A protein surface that mixes glutamates with nonpolar side chains makes conflicting demands on a binder. Covering the nonpolar groups releases water favorably, but covering a carboxylate strips away water that must be replaced by hydrogen bonds or an opposite charge. The site considered here, on protein YhfA from Chloroflexota, is such a surface, and the binder is a nanobody of 113 residues.

Target sequence: MSEHIKSAHLVWEGKGLAFRAIGGSGYQIRFDNPPGPGSASPMELVAFASAGCTASDVISILQKKQQQVVEFEVNVLGIRAAEHPQVFTEIDLEFVFTGHQIDPKAVERSIELSLTKYCSVNLMLEKAVKIKHRYRIIEVEAV

Starting nanobody: DVQLVESGGGLVQPGGSLRLSCAASESLFSALAWAWYRQGPGEQRELVAVITADGTTRYADSVKGRFTISRDNAKNMVYLLMSNLRPEDTAVYYCNRINREPWGQGTQVTVSS

Co-folded model of the target and the binder:
Amino acid sequence: MSEHIKSAHLVWEGKGLAFRAIGGSGYQIRFDNPPGPGSASPMELVAFASAGCTASDVISILQKKQQQVVEFEVNVLGIRAAEHPQVFTEIDLEFVFTGHQIDPKAVERSIELSLTKYCSVNLMLEKAVKIKHRYRIIEVEAV
Amino acid sequence: DVQLVESGGGLVQPGGSLRLSCAASESLFSALAWAWYRQGPGEQRELVAVITADGTTRYADSVKGRFTISRDNAKNMVYLLMSNLRPEDTAVYYCNRINREPWGQGTQVTVSS
């Protein structure tokens, strides 16, 4: 598979709105409307992609800065327009870091670098969607 | 939202043992770190033990060698095996995602002669 090409193959299940899909990496997912525990909607996948892309950059940068991160999560809210076709108008990313003496400036720098330079997904999305972010740090007591 | 149910507490004599259990209704359970905290009367809640997603454990000095934290990712359960209990271990014990809302009701452990 070429390094510059991403691919996917979707097959309709023959009933309703459900599709089985496989990406070029071999990863499999099911689409449906409405989504459920075993399936996603396309808009959920956009939210996943926004959060996942930046999260990968952020944790990579923090590891290089030798930050003691015990746990890292990203909460994402996509705000849809009220009118059809109800596109995302905003994506709000909340980065939550748990660890030992994590430096807020390192966190801020890692998020900035991702959103302005490295995150291909959010750099693509920001042309149509307002990307907002915030973070919080939870200190793990010395044990 | 996550719901946490602690159980297994009780009254025990010094030197005794108890096994605490925590059922967590968290869909991403296996990817998260889990912890036990305790709170004695009039005290602040304190961290007792941590188990990370990869199984690494850490313990407060006051319980080192006596308590064992473990997890069962298939059942979404966290455990605390407490051995050689002392009166100062008397507290309400809570499991948690490292100092995050929500907290469960906890389970009371009382160690007295």
């Amino acid at each position: 598979m070429s390094e510059h090409i991403k691919s996917a193959h979707l097959v309709w299940e023959g009933k309703g709105l459900a599709f089985r899909a496989i990406g070029g990496s071999g990863y499999q997912i099911r689409f449906d409307n409405p989504p459920g525990p075993g399936s996603a909607s396309p808009m959920e996948l956009v939210a996943f992609a926004s959060a996942g892309c930046t999260a990968s950059d952020v944790i990579s940068i923090l590891q290089k800065k030798q930050q003691q991160v015990v746990e890292f999560e990203v909460n994402v809210l996509g705000i849809r327009a009220a009118e059809h076709p109800q596109v995302f108008t905003e994506i709000d990313l909340e980065f939550v870091f748990t660890g030992h003496q994590i430096d807020p400036k390192a966190v801020e720098r890692s998020i900035e670098l991702s959103l302005t330079k490295y995150c291909s997904v959010n750099l693509m999305l920001e042309k149509a969607v307002k990307i907002k972010h915030r973070y919080r740090i939870i200190e793990v007591e010395a044990v | 939202d996550v719901q946490l149910v602690e159980s297994g507490g009780g009254l025990v004599q010094p030197g005794g043992s108890l096994r605490l259990s925590c059922a967590a209704s968290e869909s991403l359970f296996s990817a998260l770190a889990w912890a036990w905290y305790r709170q004695g009367p009039g005290e602040q809640r304190e961290l007792v033990a941590v188990i990370t997603a990869d199984g690494t454990t850490r313990y407060a000095d006051s319980v080192k060698g006596r308590f064992t934290i473990s997890r069962d990712n298939a059942k979404n359960m966290v455990y605390l095996l407490m051995s050689n209990l002392r009166p100062e271990d008397t507290a309400v014990y809570y499991c948690n995602r490292i100092n995050r809302e929500p907290w469960g009701q906890g389970t009371q452990v009382t160690v007295s002669s």

Residues are numbered sequentially along each chain, without an antibody numbering scheme. Every structure and every gain, loss or tie described here is estimated by computation, not measured.

The site comprises the target's strand residues V70, E71, E73, V96, T98, I138 and E139, and its loop residues H100, V140, E141 and V143. At the start, the nanobody's CDR1 meets E71 through L32 and the backbone of A33. In CDR3, R97 and R100 form salt bridges with E71 and E73, and I98 rests against T98. R58 of CDR2 hydrogen-bonds to H100 and, with framework L47, touches V143. Each trial makes a mutation in the nanobody and compares the result with the reference, the best design so far.

Trial 1 makes A33→N in CDR1, and the design ranks worse. Alanine gives a backbone hydrogen bond to the target's E71, whereas the asparagine variant cannot be placed reliably on the target. Asparagine has the same backbone groups, so its larger, polar side chain probably interferes with the close approach that this bond requires. A33 stays.

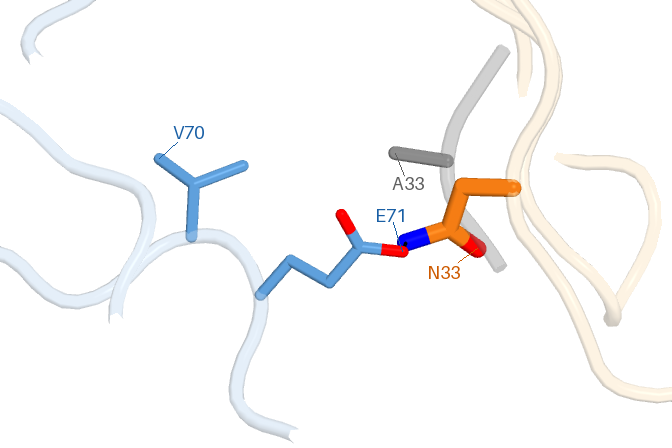
A33→N beside the target's V70 and E71, with the old side chain in gray, the new one in orange and target residues in blue. These views use one predicted model apiece and draw its polar contacts as dashes; the text goes by what most predictions agree on, which may be fewer bonds.

In trial 2, R100→H in CDR3 leaves predicted affinity about level. The arginine pairs with the target's E71 and E73, hydrogen-bonds to T98 and lies against I138. The shorter, mostly uncharged histidine only grazes E73 and I138. However, the nanobody's neighboring N99 gains contact with I138 and a hydrogen bond to the backbone of E139, which may offset the loss. The reference keeps R100.

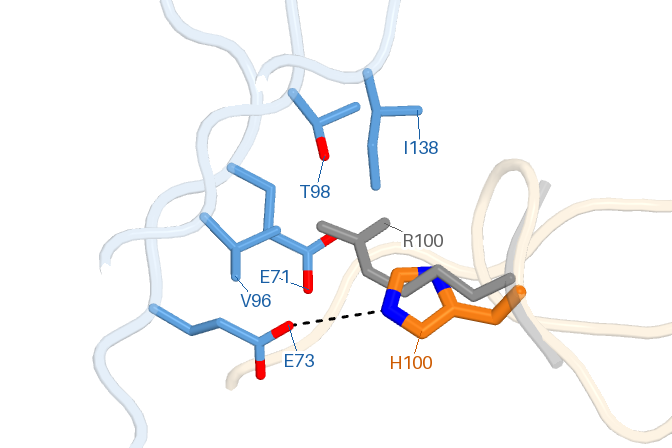
R100→H, shown with the target's E71, E73, V96, T98 and I138.

Trial 3 introduces N99→R in CDR3, and predicted affinity rises. In the reference, asparagine hardly reaches the target's I138. Arginine lies along both I138 and E141 and forms a salt bridge with the latter. Its construction seems to suit this mixed patch, with a hydrocarbon stem for the isoleucine and a charged tip for the glutamate. This design becomes the reference.

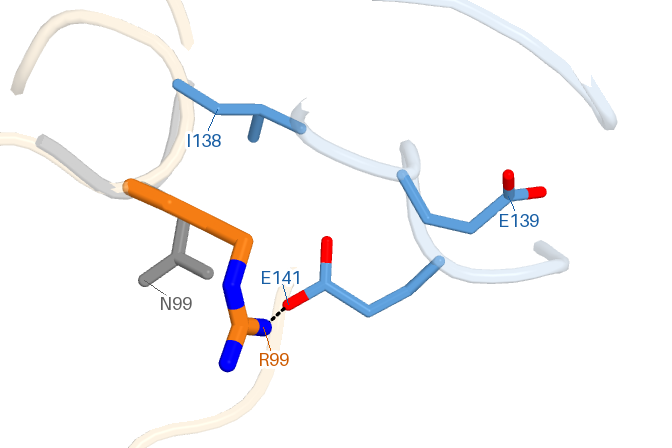
N99→R near the target's I138, E139 and E141.

With I98→V in CDR3, trial 4 ranks better. Valine is one carbon smaller than isoleucine, yet it touches the same target residues, T98 and V140. The differences appear elsewhere: the nanobody's framework Y37 now contacts and hydrogen-bonds to E141, while R99 loses its salt bridge to that glutamate. The smaller side chain may let the surfaces settle differently, although this exchange of contacts does not clearly explain the gain. V98 is carried forward with R99.

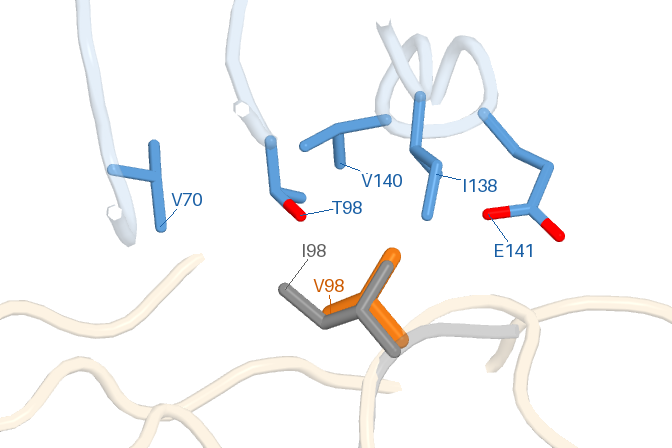
I98→V among the target's V70, T98, I138, V140 and E141.

Trial 5 tests R97→M in CDR3, and predicted affinity falls sharply. Arginine bridges the target's E71 and E73, but with methionine no dependable binding arrangement emerges. Methionine retains a long, flexible chain while lacking both the charge and the hydrogen-bond donors, so the glutamates presumably lose an important partner. R97 is retained.

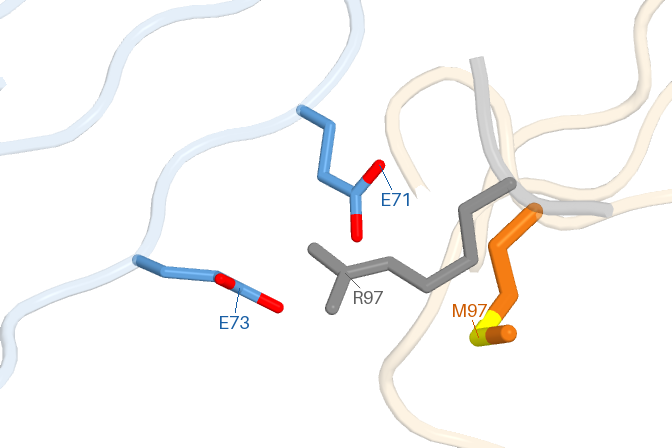
R97→M opposite the target's E71 and E73.

The mutation in trial 6 is A33→E, which ranks far worse. Where alanine holds its backbone against the target's E71, glutamate leaves the position of the nanobody uncertain. It adds bulk, as asparagine does, and also brings a negative charge toward an acidic partner. Crowding and repulsion may both contribute, and the mutation is dropped.

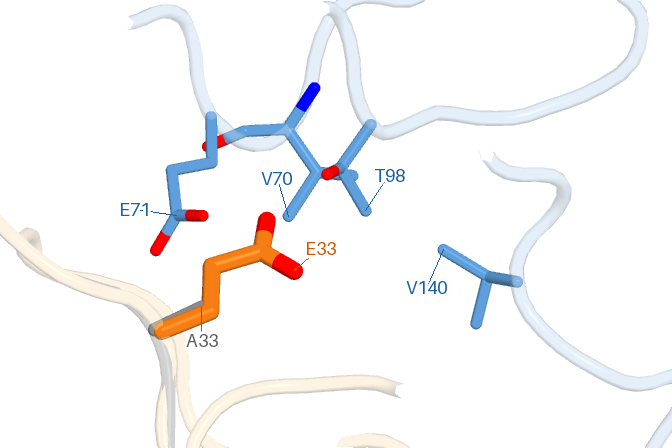
A33→E, laid onto the earlier design's pose, with the target's V70, E71, T98 and V140.

Trial 7 makes L32→R in CDR1, and predicted affinity falls steeply. Leucine leans on the target's E71, and the arginine variant yields no trustworthy complex. A positive residue beside a glutamate might seem attractive, but E71 already pairs with the nanobody's R97 and R100. Another long cation could crowd or repel them, though without a reliable structure this is conjecture. The reference is unchanged.

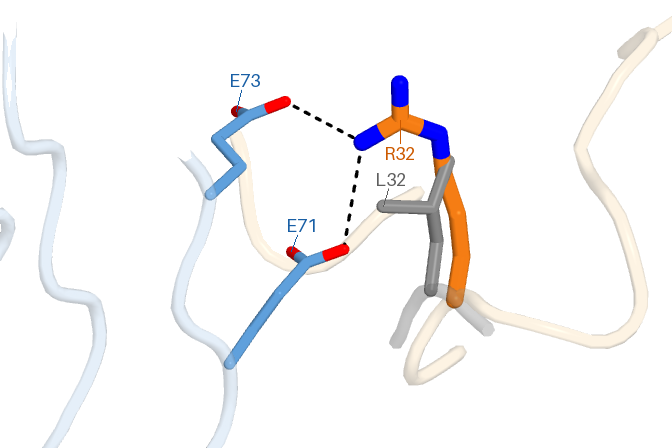
L32→R near the target's E71 and E73.

In trial 8, R99→K ranks worse. In this reference, arginine contacts the target's I138 and E141 and hydrogen-bonds to the backbone of E139. Lysine keeps only the I138 contact, and the nanobody's Y37 also ceases to rest against E141. Since the charge is conserved, the difference may lie in the reach and broader hydrogen bonding of arginine's guanidinium group. R99 stays.

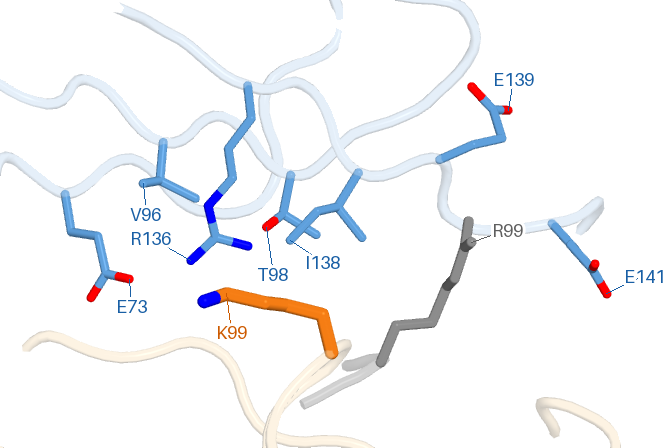
R99→K, shown with the target's E73, V96, T98, R136, I138, E139 and E141.

Trial 9 introduces V50→Y in CDR2, and predicted affinity rises. Valine just brushes the target's V140, whereas tyrosine spreads across V70, H100 and V140 and hydrogen-bonds to H100. The ring appears to fill space that valine leaves open, covering nonpolar surface while offering a polar group to the histidine. Elsewhere in the nanobody, R58 no longer lies against H100, and R99 recovers its salt bridge with E141. The new reference carries Y50, V98 and R99.

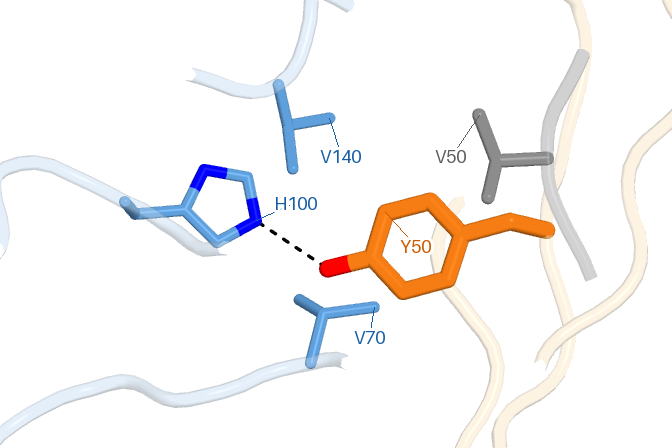
V50→Y facing the target's V70, H100 and V140.

For trial 10 the mutation is R97→K, and the design ranks far worse. The salt bridges from arginine to the target's E71 and E73 disappear, and lysine makes no lasting contact of its own. The nanobody's Y37 and L47 also let go of E141, although its R100 gains contact with I138. Together with the methionine result, this suggests that neither length nor charge is enough. A flat guanidinium group can probably span the glutamates in a way that lysine's single amino group cannot. R97 remains.

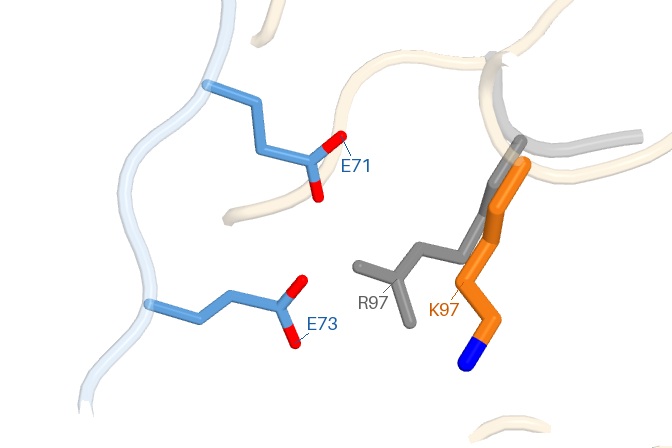
R97→K opposite the target's E71 and E73.

Trial 11 makes L32→Q, with essentially no change in predicted affinity. Glutamine rests against the target's E71 much as leucine does. The position therefore need not be strictly hydrophobic, and an uncharged side chain of similar size appears sufficient. With no advantage to the mutation, L32 is kept.

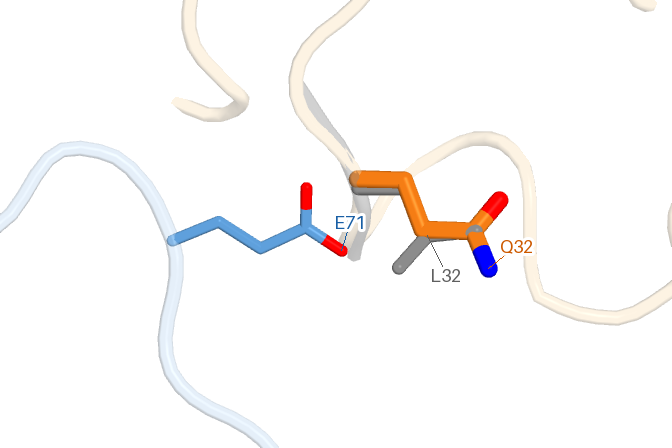
L32→Q beside the target's E71.

In trial 12, L32→P ranks far worse. Leucine's contact with the target's E71 gives way to a complex too uncertain to interpret. Proline restricts backbone rotation and removes an amide hydrogen, so it may distort CDR1 just where the neighboring A33 bonds to E71. The mutation is discarded.

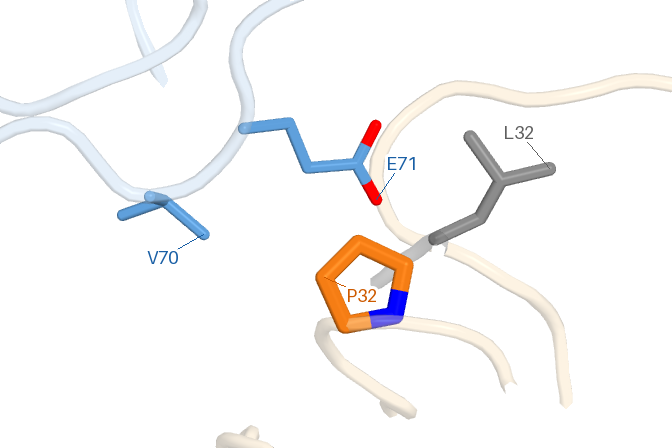
L32→P near the target's V70 and E71.

Trial 13 tests Y50→G, and predicted affinity falls a long way. Tyrosine covers the target's V70, H100 and V140, while the glycine variant has no well-defined placement. Removing the side chain gives up both that coverage and the hydrogen bond to H100, and the added flexibility may also loosen CDR2. Y50 stays.

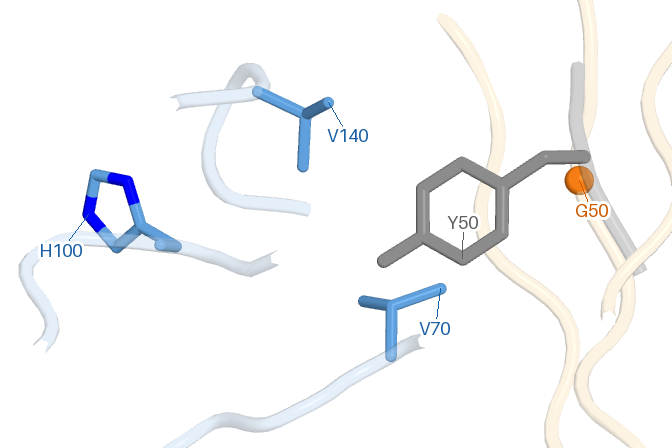
Y50→G, shown with the target's V70, H100 and V140.

Trial 14 makes R99→K in the reference that now contains Y50, and it ranks about the same. Lysine again touches only the target's I138, losing arginine's backbone hydrogen bond to E139 and its contact and salt bridge with E141. The nanobody's Y37 and L47 lose E141 as well. These losses do not account for a tie. Y50 may make the design less dependent on this region, so the penalty seen in trial 8 should not be treated as general. The reference keeps R99.

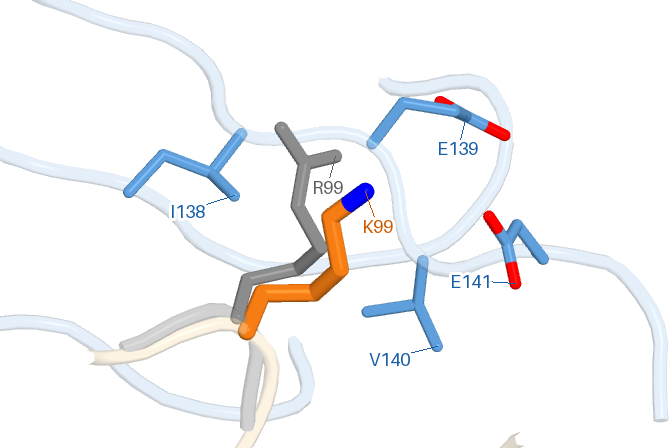
R99→K near the target's I138, E139, V140 and E141.

With Y50→Q, trial 15 shows a large fall in predicted affinity. The tyrosine's contacts with the target's V70, H100 and V140 are replaced by no credible binding arrangement. Glutamine can form hydrogen bonds but has no broad ring to lay over the valines. Since valine, glycine and glutamine all rank below tyrosine, ample nonpolar surface is probably much of what this position supplies. Y50 is retained.

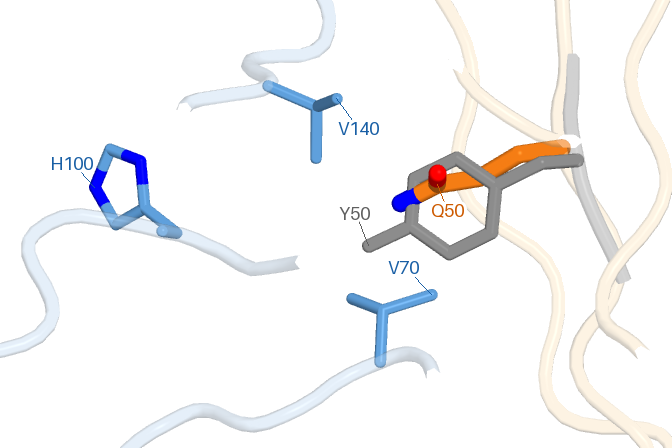
Y50→Q facing the target's V70, H100 and V140.

Trial 16 introduces T52→I in CDR2, and predicted affinity holds roughly steady. Threonine and isoleucine each make only glancing contact with the target's V70. Extra hydrophobicity presumably earns little when the side chain buries little surface. The mutation is not adopted.

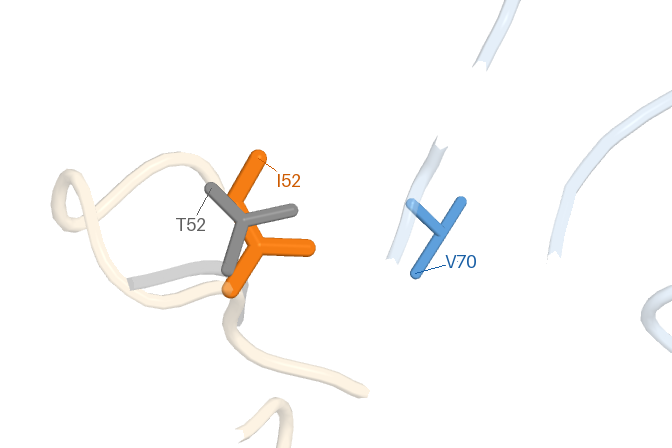
T52→I near the target's V70.

In trial 17, A33→D ranks far worse. Alanine's backbone bond to the target's E71 is again exchanged for an unresolved placement. Aspartate is shorter than glutamate, yet fares similarly. All three replacements are larger and more polar than alanine, and the acidic ones cost most, which suggests a tight space where negative charge adds a further penalty. A33 stays.

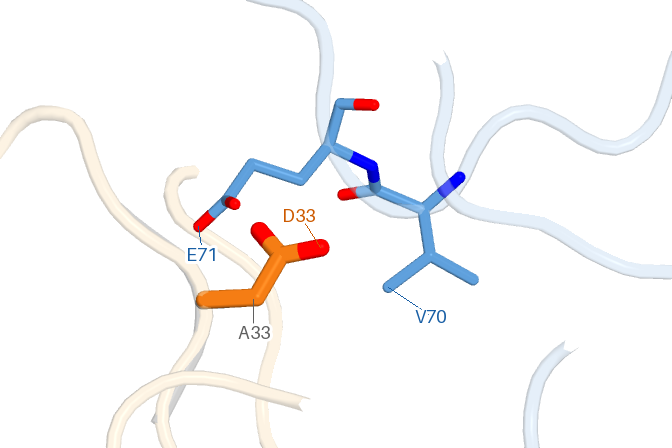
A33→D, laid onto the earlier design's pose, with the target's V70 and E71.

The best design overall is the one from trial 9, carrying V50→Y + I98→V + N99→R. It ranks far better than the starting nanobody, and its interface is predicted with confidence.

Final nanobody: DVQLVESGGGLVQPGGSLRLSCAASESLFSALAWAWYRQGPGEQRELVAYITADGTTRYADSVKGRFTISRDNAKNMVYLLMSNLRPEDTAVYYCNRVRREPWGQGTQVTVSS

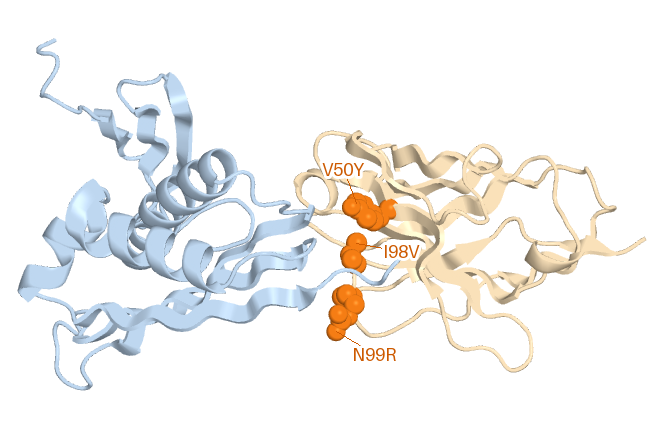
The whole final complex, with the target in pale blue, the nanobody in pale orange and the side chains that differ from the start as orange spheres.

The predictions favor a binder that meets this target's glutamates with well-placed arginines and covers the nonpolar surface nearby. At the target's E71 and E73, they call specifically for arginine at nanobody position 97. R100 engages the same pair, although histidine is tolerated there in the starting design. In CDR1, they favor a small alanine at position 33, with its backbone bonded to E71, and an uncharged leucine or glutamine at 32.

Over the target's V70, H100 and V140, the preferred residue is tyrosine at nanobody position 50, while valine outranks isoleucine at 98, against the target's T98 and V140. Arginine at 99 suits the stretch from I138 to E141, though lysine ranks about as well once Y50 is present. The framework completes the modelled interface, with Y37 and L47 at the target's E141, and L47 and A60 at V143.

The changes to avoid, according to these predictions, are larger polar and especially acidic residues at nanobody position 33, arginine or proline at 32, methionine or even lysine at 97, and loss of the aromatic ring at 50. Positive charge appears to help on this acidic surface only where the side chain also has the shape and position to meet a glutamate.